Editing a nanobody against an ATP-binding protein from Candidatus Woesearchaeota

Target sequence, possibly a single domain of the protein: METLHQKSPSKMEIFTAIQVCYELNEDNRKREFAGLIGAMKRLRLTKGIILTYDQEDELKIGGKPVVIKPVWKWLVECSHNQ

Starting nanobody: QVQLVESGGGLVQPGGSLRLSCAASGIIFSSYSIGWYRQAPGKQRELVARSLDDGSTFYADSVKGRFTISRDNDKSTVYLQMNSLKPEDTAVYYCNIISADWDSITYDYSWGQGTQVTVSS

Here is the predicted structure of the unmutated complex.
Amino acid sequence: METLHQKSPSKMEIFTAIQVCYELNEDNRKREFAGLIGAMKRLRLTKGIILTYDQEDELKIGGKPVVIKPVWKWLVECSHNQ
Amino acid sequence: QVQLVESGGGLVQPGGSLRLSCAASGIIFSSYSIGWYRQAPGKQRELVARSLDDGSTFYADSVKGRFTISRDNDKSTVYLQMNSLKPEDTAVYYCNIISADWDSITYDYSWGQGTQVTVSS
């Protein structure tokens, strides 16, 4: 999975780890979170996002926000100028 | 071992209200992020609301303004007040807790058995 920490289209998204999957389920949830948290620790990032097809949640892990969000919603928010 | 017991579901007419409860045992309740998910027949479970351990809350767009999550740490219970119910809210509602450890990079979660909410005229 790729970390997009320095290529964010917004200054507010600098230093965010981003994991992409279609769906979080019983088979992959531990792996996807472990990958995200591992990247956050290795790169010293203070926010994590898991992009999905249509799932949403908001969590804190180690005091750091971890957000689950649909790709379409994240893209709209990143391109929003108002 | 964590155990979650949901209650308060039932049959209600559109526009009505229900209050769901989730009693938790086997944990220090105030240290956990507790949420409600729901699952309609043939669909995935979806987040409805979450109460984070720092007191903040998160709601799905479809329920904002109608549903309110709250918790009572003394009773180890989280509540979901559901107002202005619509047929689209018909689902099994599950309580959920998430246990995660930053230092060991572990993540686990627990579900209750669910409580049925049916909104029908």

The site combines a target helix running from Arg29 to Lys41 with a strand from Asp57 to Ile61. It mixes hydrophobic side chains (Phe33, Ile37, Leu59, Ile61) with charged ones. The nanobody's CDR3 lies against the helix and reaches the strand, while CDR2 and nearby framework residues meet the strand. Numbering is sequential along each chain, not an antibody scheme. Every structure and binding outcome here comes from computation, and nothing has been measured.

1. I98L and Y109F are both in CDR3. Ile98 touches target Leu59, while Tyr109 lies against target Arg29 and hydrogen bonds to Glu26. Predicted recognition of the target is intact but no better, so the starting design remains the running best. Leu98 keeps the Leu59 contact, and Phe109 keeps only Arg29, suggesting that the bond to Glu26 matters little.

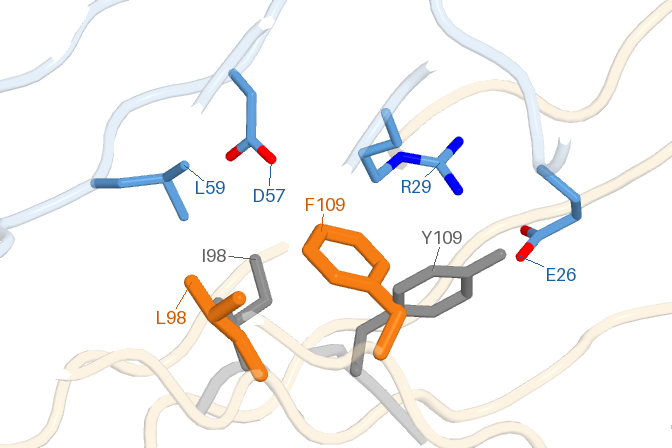
I98L and Y109F near target Glu26, Arg29 and Leu59, with old side chains gray, new ones orange and target residues blue. Throughout, dashed lines are the polar contacts of just the one model drawn; the text follows the consensus of the predictions, so the two can differ.

2. D54T replaces a CDR2 aspartate salt-bridged to target Lys60, and Y107H replaces a CDR3 tyrosine resting on target Arg29 and Phe33. The modelled binder badly underperforms the running best. It has no reliable pose to inspect, and either the lost charge or the more polar ring could be responsible.

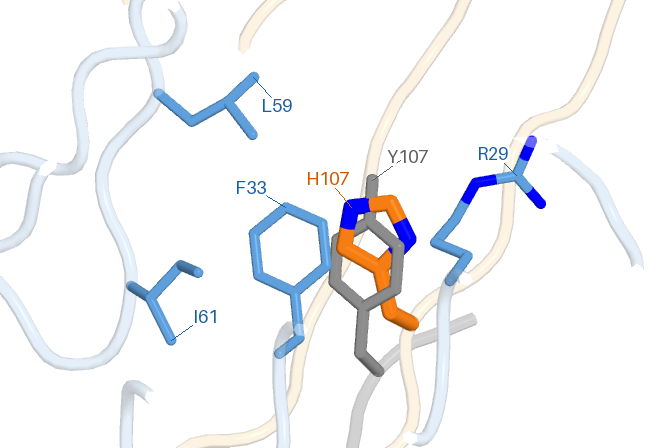
Y107H beside target Arg29, Phe33, Leu59 and Ile61.

3. I105G removes a CDR3 side chain touching target Ala34, Ile37, Gly38 and Lys41, while Y107R replaces the ring on Arg29 and Phe33. The pair is expected to leave the binder holding the target less tightly. Its placement is uncertain, but glycine offers little packing surface, and arginine would bring positive charge near Arg29.

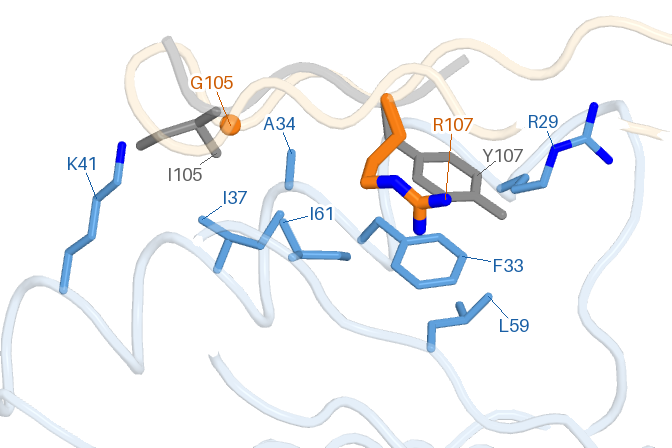
I105G and Y107R near target Arg29, Phe33, Ala34 and Ile37.

4. I98Y and I105A change the isoleucines on target Leu59 and on the helix around Ile37, respectively. Predicted recognition is better, and this variant becomes the running best. Tyr98 keeps Leu59 and hydrogen bonds to the backbone of target Lys60, Ala105 touches only Ile37, and binder Asp108 now meets target Lys30. Tyrosine's longer reach plausibly explains the gain, though neither edit is tested alone.

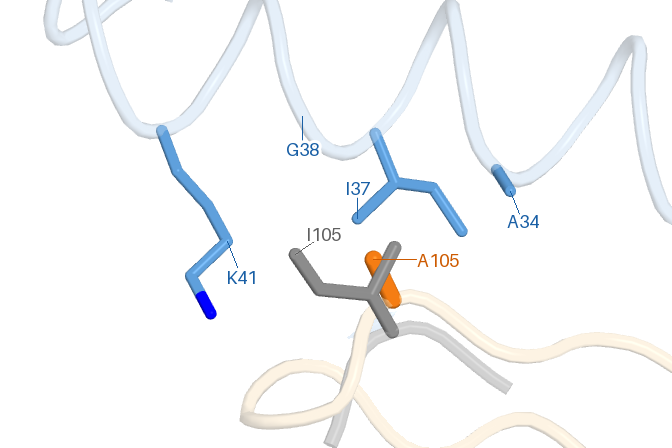
I105A facing target Ala34, Ile37, Gly38 and Lys41.

5. R50F replaces the CDR2 arginine that forms a salt bridge with target Asp57 and lies against Leu59. The binder is predicted to fall far short of the running best. No dependable pose emerges. A phenyl ring might suit Leu59, but it cannot pair with the Asp57 carboxylate.

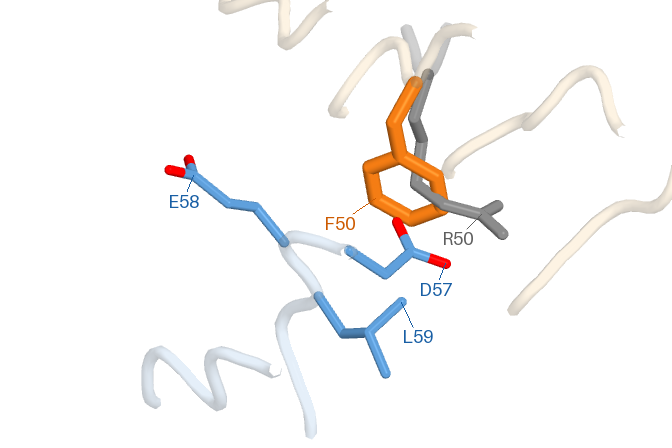
R50F overlaid on the earlier design's pose, by target Asp57, Glu58 and Leu59.

6. D53Y and D54S remove two CDR2 aspartates, the first grazing target Lys60 and the second salt-bridged to it. They probably leave the binder attached much less tightly. The pose shifts, with Tyr53 hydrogen bonding to the backbone of target Leu59 and Ser54 to Glu58, while framework Tyr37 and Leu47 lose target Asp57. The new bonds apparently do not make up for the original arrangement.

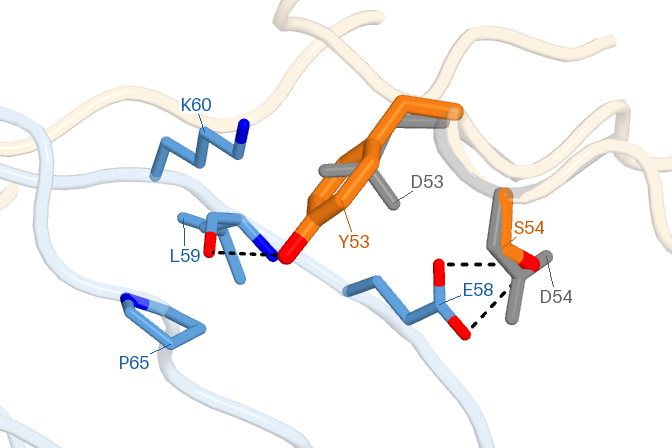
D53Y and D54S by target Glu58, Leu59 and Lys60, with the old binder overlaid on the new pose.

7. D53W changes the aspartate that skims target Lys60. W102H shrinks the CDR3 tryptophan that touches target Ile37, Met40, Lys41, Ile61, Gly62 and Lys64. Computed recognition is far poorer, with no trustworthy pose. Histidine probably cannot cover the patch where helix and strand meet, although Trp53 may share the blame.

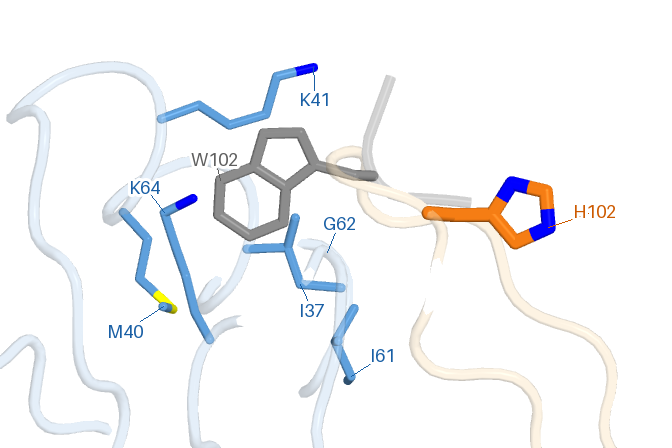
W102H overlaid on the earlier design's pose, among target Ile37, Met40, Lys41 and Ile61.

8. R50Q puts a neutral, polar side chain in place of the arginine on target Asp57 and Leu59. The modelled binder does far worse than the running best. Again the pose is unresolved. Since glutamine can hydrogen bond, the position seems to need arginine's charge, its length, or both.

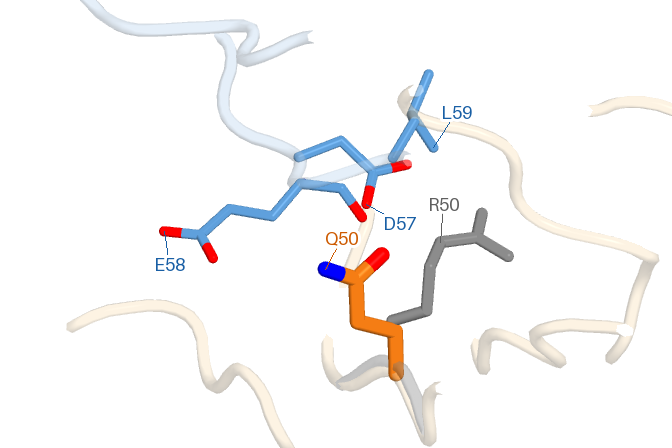
R50Q overlaid on the earlier design's pose, by target Asp57, Glu58 and Leu59.

9. F58H alters the CDR2 ring lying across target Glu56, Asp57 and Glu58. Y107N replaces a tyrosine that now touches target Arg29, Phe33, Leu59 and Ile61. Weaker binding is the predicted result. In a shifted pose, His58 retains only Glu58, and Asn107 trades its packing for a hydrogen bond to target Lys30. Lost nonpolar contact at either position could explain the decline.

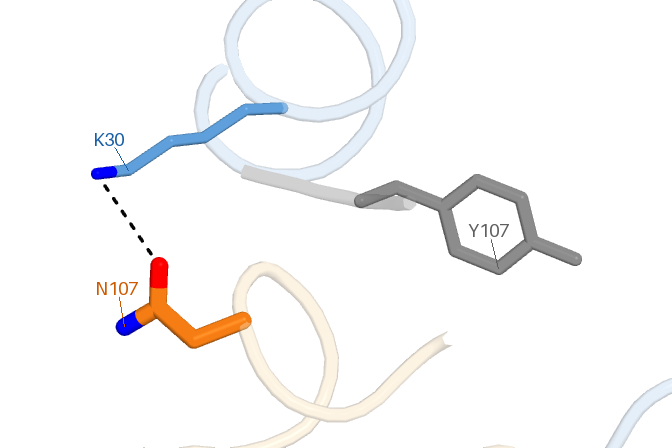
Y107N and target Lys30, with the old binder overlaid on the new pose.

10. D53Y, this time alone, replaces the aspartate in marginal contact with target Lys60. Predicted recognition is poorer. Tyr53 does lie against Lys60, so the contacts offer no clear explanation. One possibility is that negative charge near this lysine helps more than added packing.

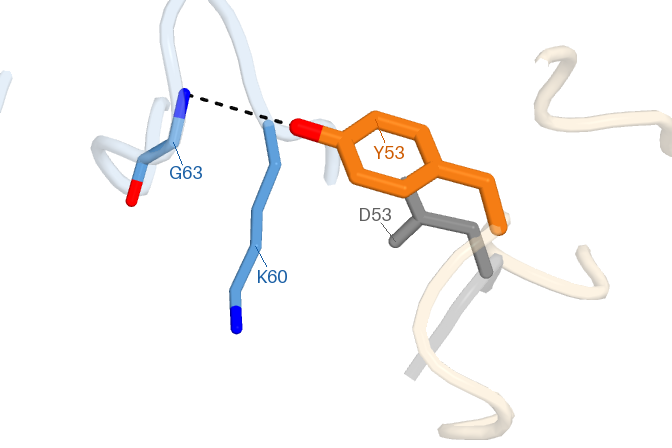
D53Y beside target Lys60 and Gly63.

11. R50W and D108N remove two salt bridges, from CDR2 to target Asp57 and from CDR3 to target Lys30. The binder is predicted to underperform the running best by a wide margin. There is no credible pose. The other Arg50 replacements make Trp50 a sufficient explanation, leaving the effect of Asn108 unknown.

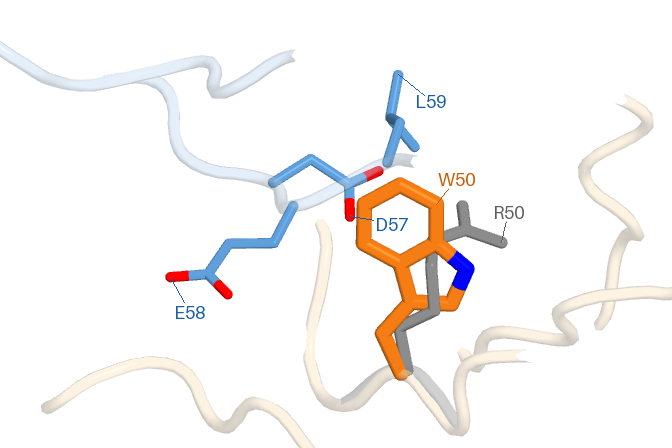
R50W overlaid on the earlier design's pose, by target Asp57, Glu58 and Leu59.

12. Y107L replaces the tyrosine contacting target Arg29, Phe33, Leu59 and Ile61. The binder is expected to hold the target more tightly, making this the running best. Leu107 keeps all those partners except Leu59. Elsewhere, binder Asp61 gains a backbone hydrogen bond with target Glu56, and Asp108 loses its packing on Lys30. A compact hydrophobic side chain seems to fit here better than a bulky ring.

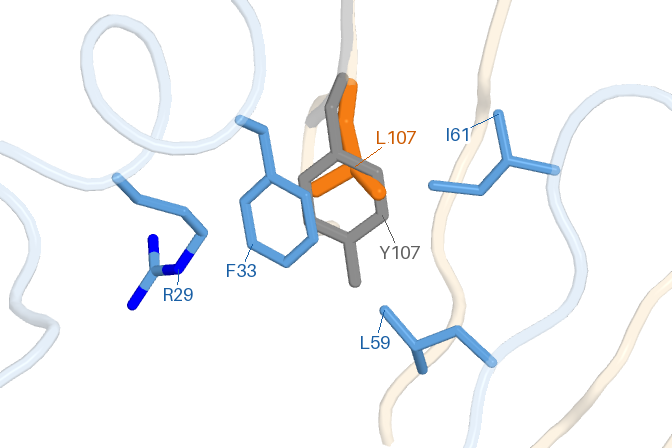
Y107L among target Arg29, Phe33, Leu59 and Ile61.

13. D54W replaces the salt-bridge partner of target Lys60, and Y109E replaces the tyrosine against target Arg29. Modelled recognition is poorer. Trp54 finds no stable contact, while Glu109 pairs with Arg29 and binder Asp53 takes over Lys60. Tyr98 loses its bond to the Lys60 backbone and Arg50 its packing on Asp57, which may outweigh the new salt bridges.

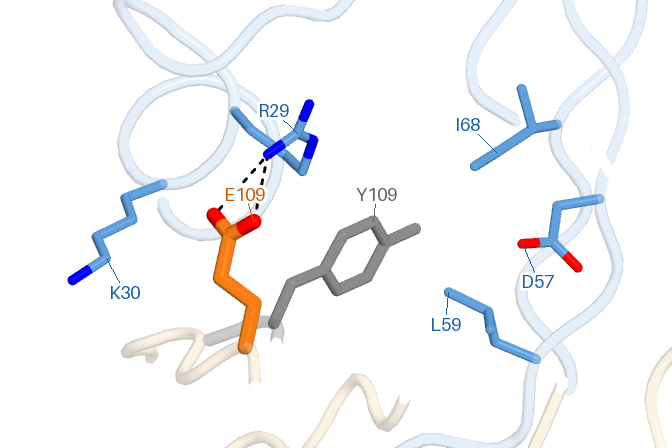
Y109E near target Arg29, Lys30 and Asp57.

14. Y98W enlarges the residue that touches target Leu59 and hydrogen bonds to the Lys60 backbone. The binder is predicted to underperform the running best. Trp98 reaches target Arg29 and Phe33 as well as Leu59, but the hydrogen bond goes, as does Arg50's packing on Asp57. Tyrosine's size and hydroxyl likely suit this space better.

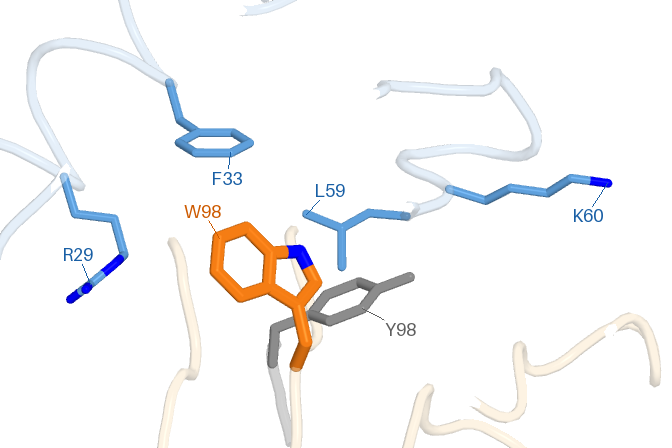
Y98W among target Arg29, Phe33, Leu59 and Lys60.

15. F58K and W102Q replace the rings on target Glu56 to Glu58 and on the patch around Ile37, Met40 and Ile61. Together they probably leave the binder much more weakly bound. Lys58 forms a salt bridge with Glu58 but loses its other partners, and Gln102 keeps only a backbone hydrogen bond with target Lys41. One charge pair seems poor compensation for so much packing.

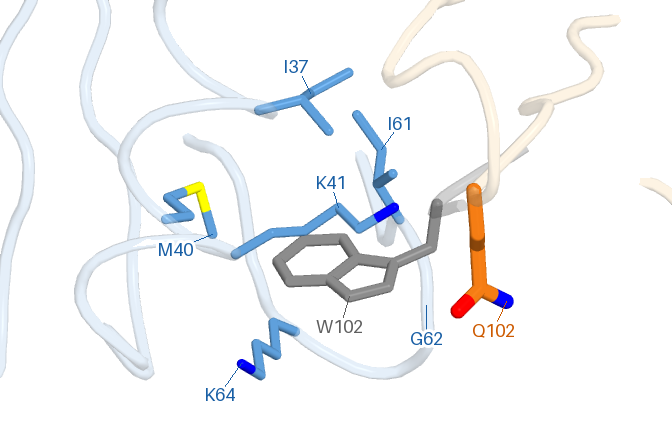
W102Q facing target Ile37, Met40, Lys41 and Ile61.

16. S31T changes a CDR1 serine with no lasting target contact, and A105L enlarges the alanine on target Ile37. Predicted recognition is better, and both edits join the running best. Thr31 still makes no stable contact, whereas Leu105 covers target Ala34 as well as Ile37, and Tyr98 now hydrogen bonds to Arg29. Better helix packing is the likelier cause, though an indirect effect of Thr31 is possible.

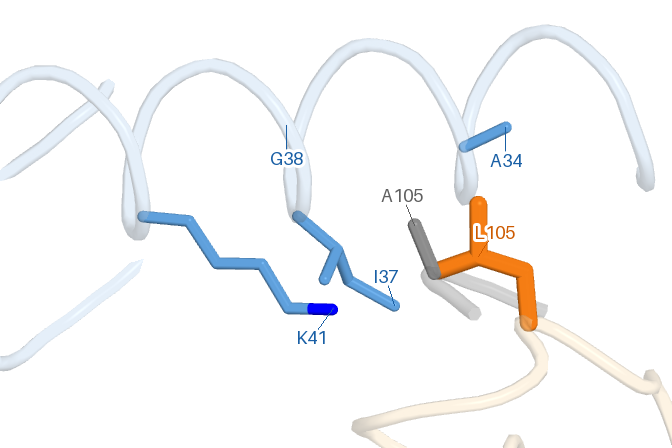
A105L facing target Ala34, Ile37, Gly38 and Lys41.

17. Y98G removes a ring that touches target Phe33, Leu59 and Ile68 and hydrogen bonds to Arg29. L105M changes the leucine on target Ala34 and Ile37. The modelled binder falls far below the running best. Gly98 has no steady contact, Met105 trades Ala34 for Lys41, and Leu107 loses Arg29. A gap left by the tyrosine is the likely cause, but methionine's share is unresolved.

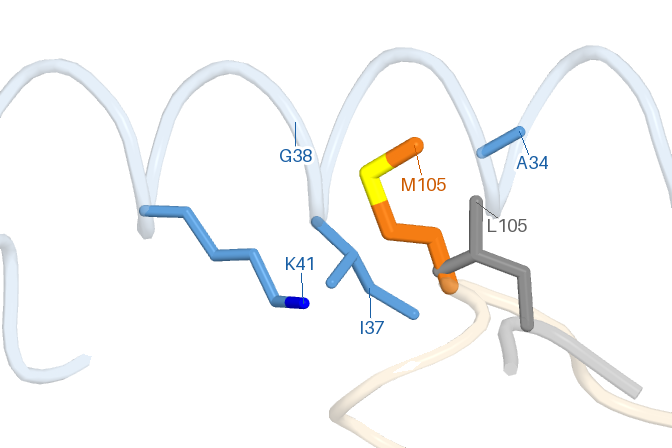
L105M facing target Ala34, Ile37, Gly38 and Lys41.

The overall best comes from trial 16 and differs from the start by S31T, I98Y, I105L and Y107L. It is predicted to bind far better than the start, with moderate confidence in the modelled interface.

Final nanobody: QVQLVESGGGLVQPGGSLRLSCAASGIIFSTYSIGWYRQAPGKQRELVARSLDDGSTFYADSVKGRFTISRDNDKSTVYLQMNSLKPEDTAVYYCNIYSADWDSLTLDYSWGQGTQVTVSS

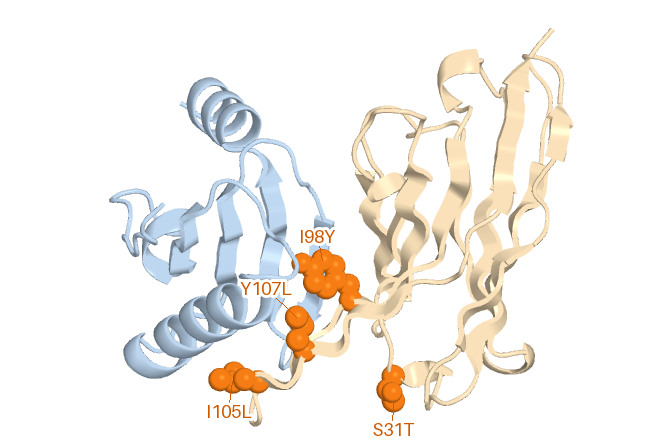
The final complex, with the target pale blue, the binder pale orange and side chains that differ from the start as orange spheres.

Along the target's strand, the predictions favor charge pairing backed by packing: binder Arg50 on Asp57, Asp54 on Lys60, and Phe58 across Glu56 to Glu58. Arg50 has the clearest support, since both single replacements fare very badly. Toward the helix, they favor hydrophobic side chains of suitable size: Tyr98 between target Arg29, Phe33 and Leu59, Trp102 over Ile37, Met40 and Ile61, Leu105 on Ala34 and Ile37, and Leu107 on Arg29 and Phe33.

They argue against replacing Arg50, putting tyrosine at binder position 53, or enlarging Tyr98 to tryptophan. On evidence from paired edits only, they also disfavor losing Asp54, glycine at 98, and more polar replacements at 58, 102 and 107. A new hydrogen bond or salt bridge does not appear to pay here when it displaces existing packing.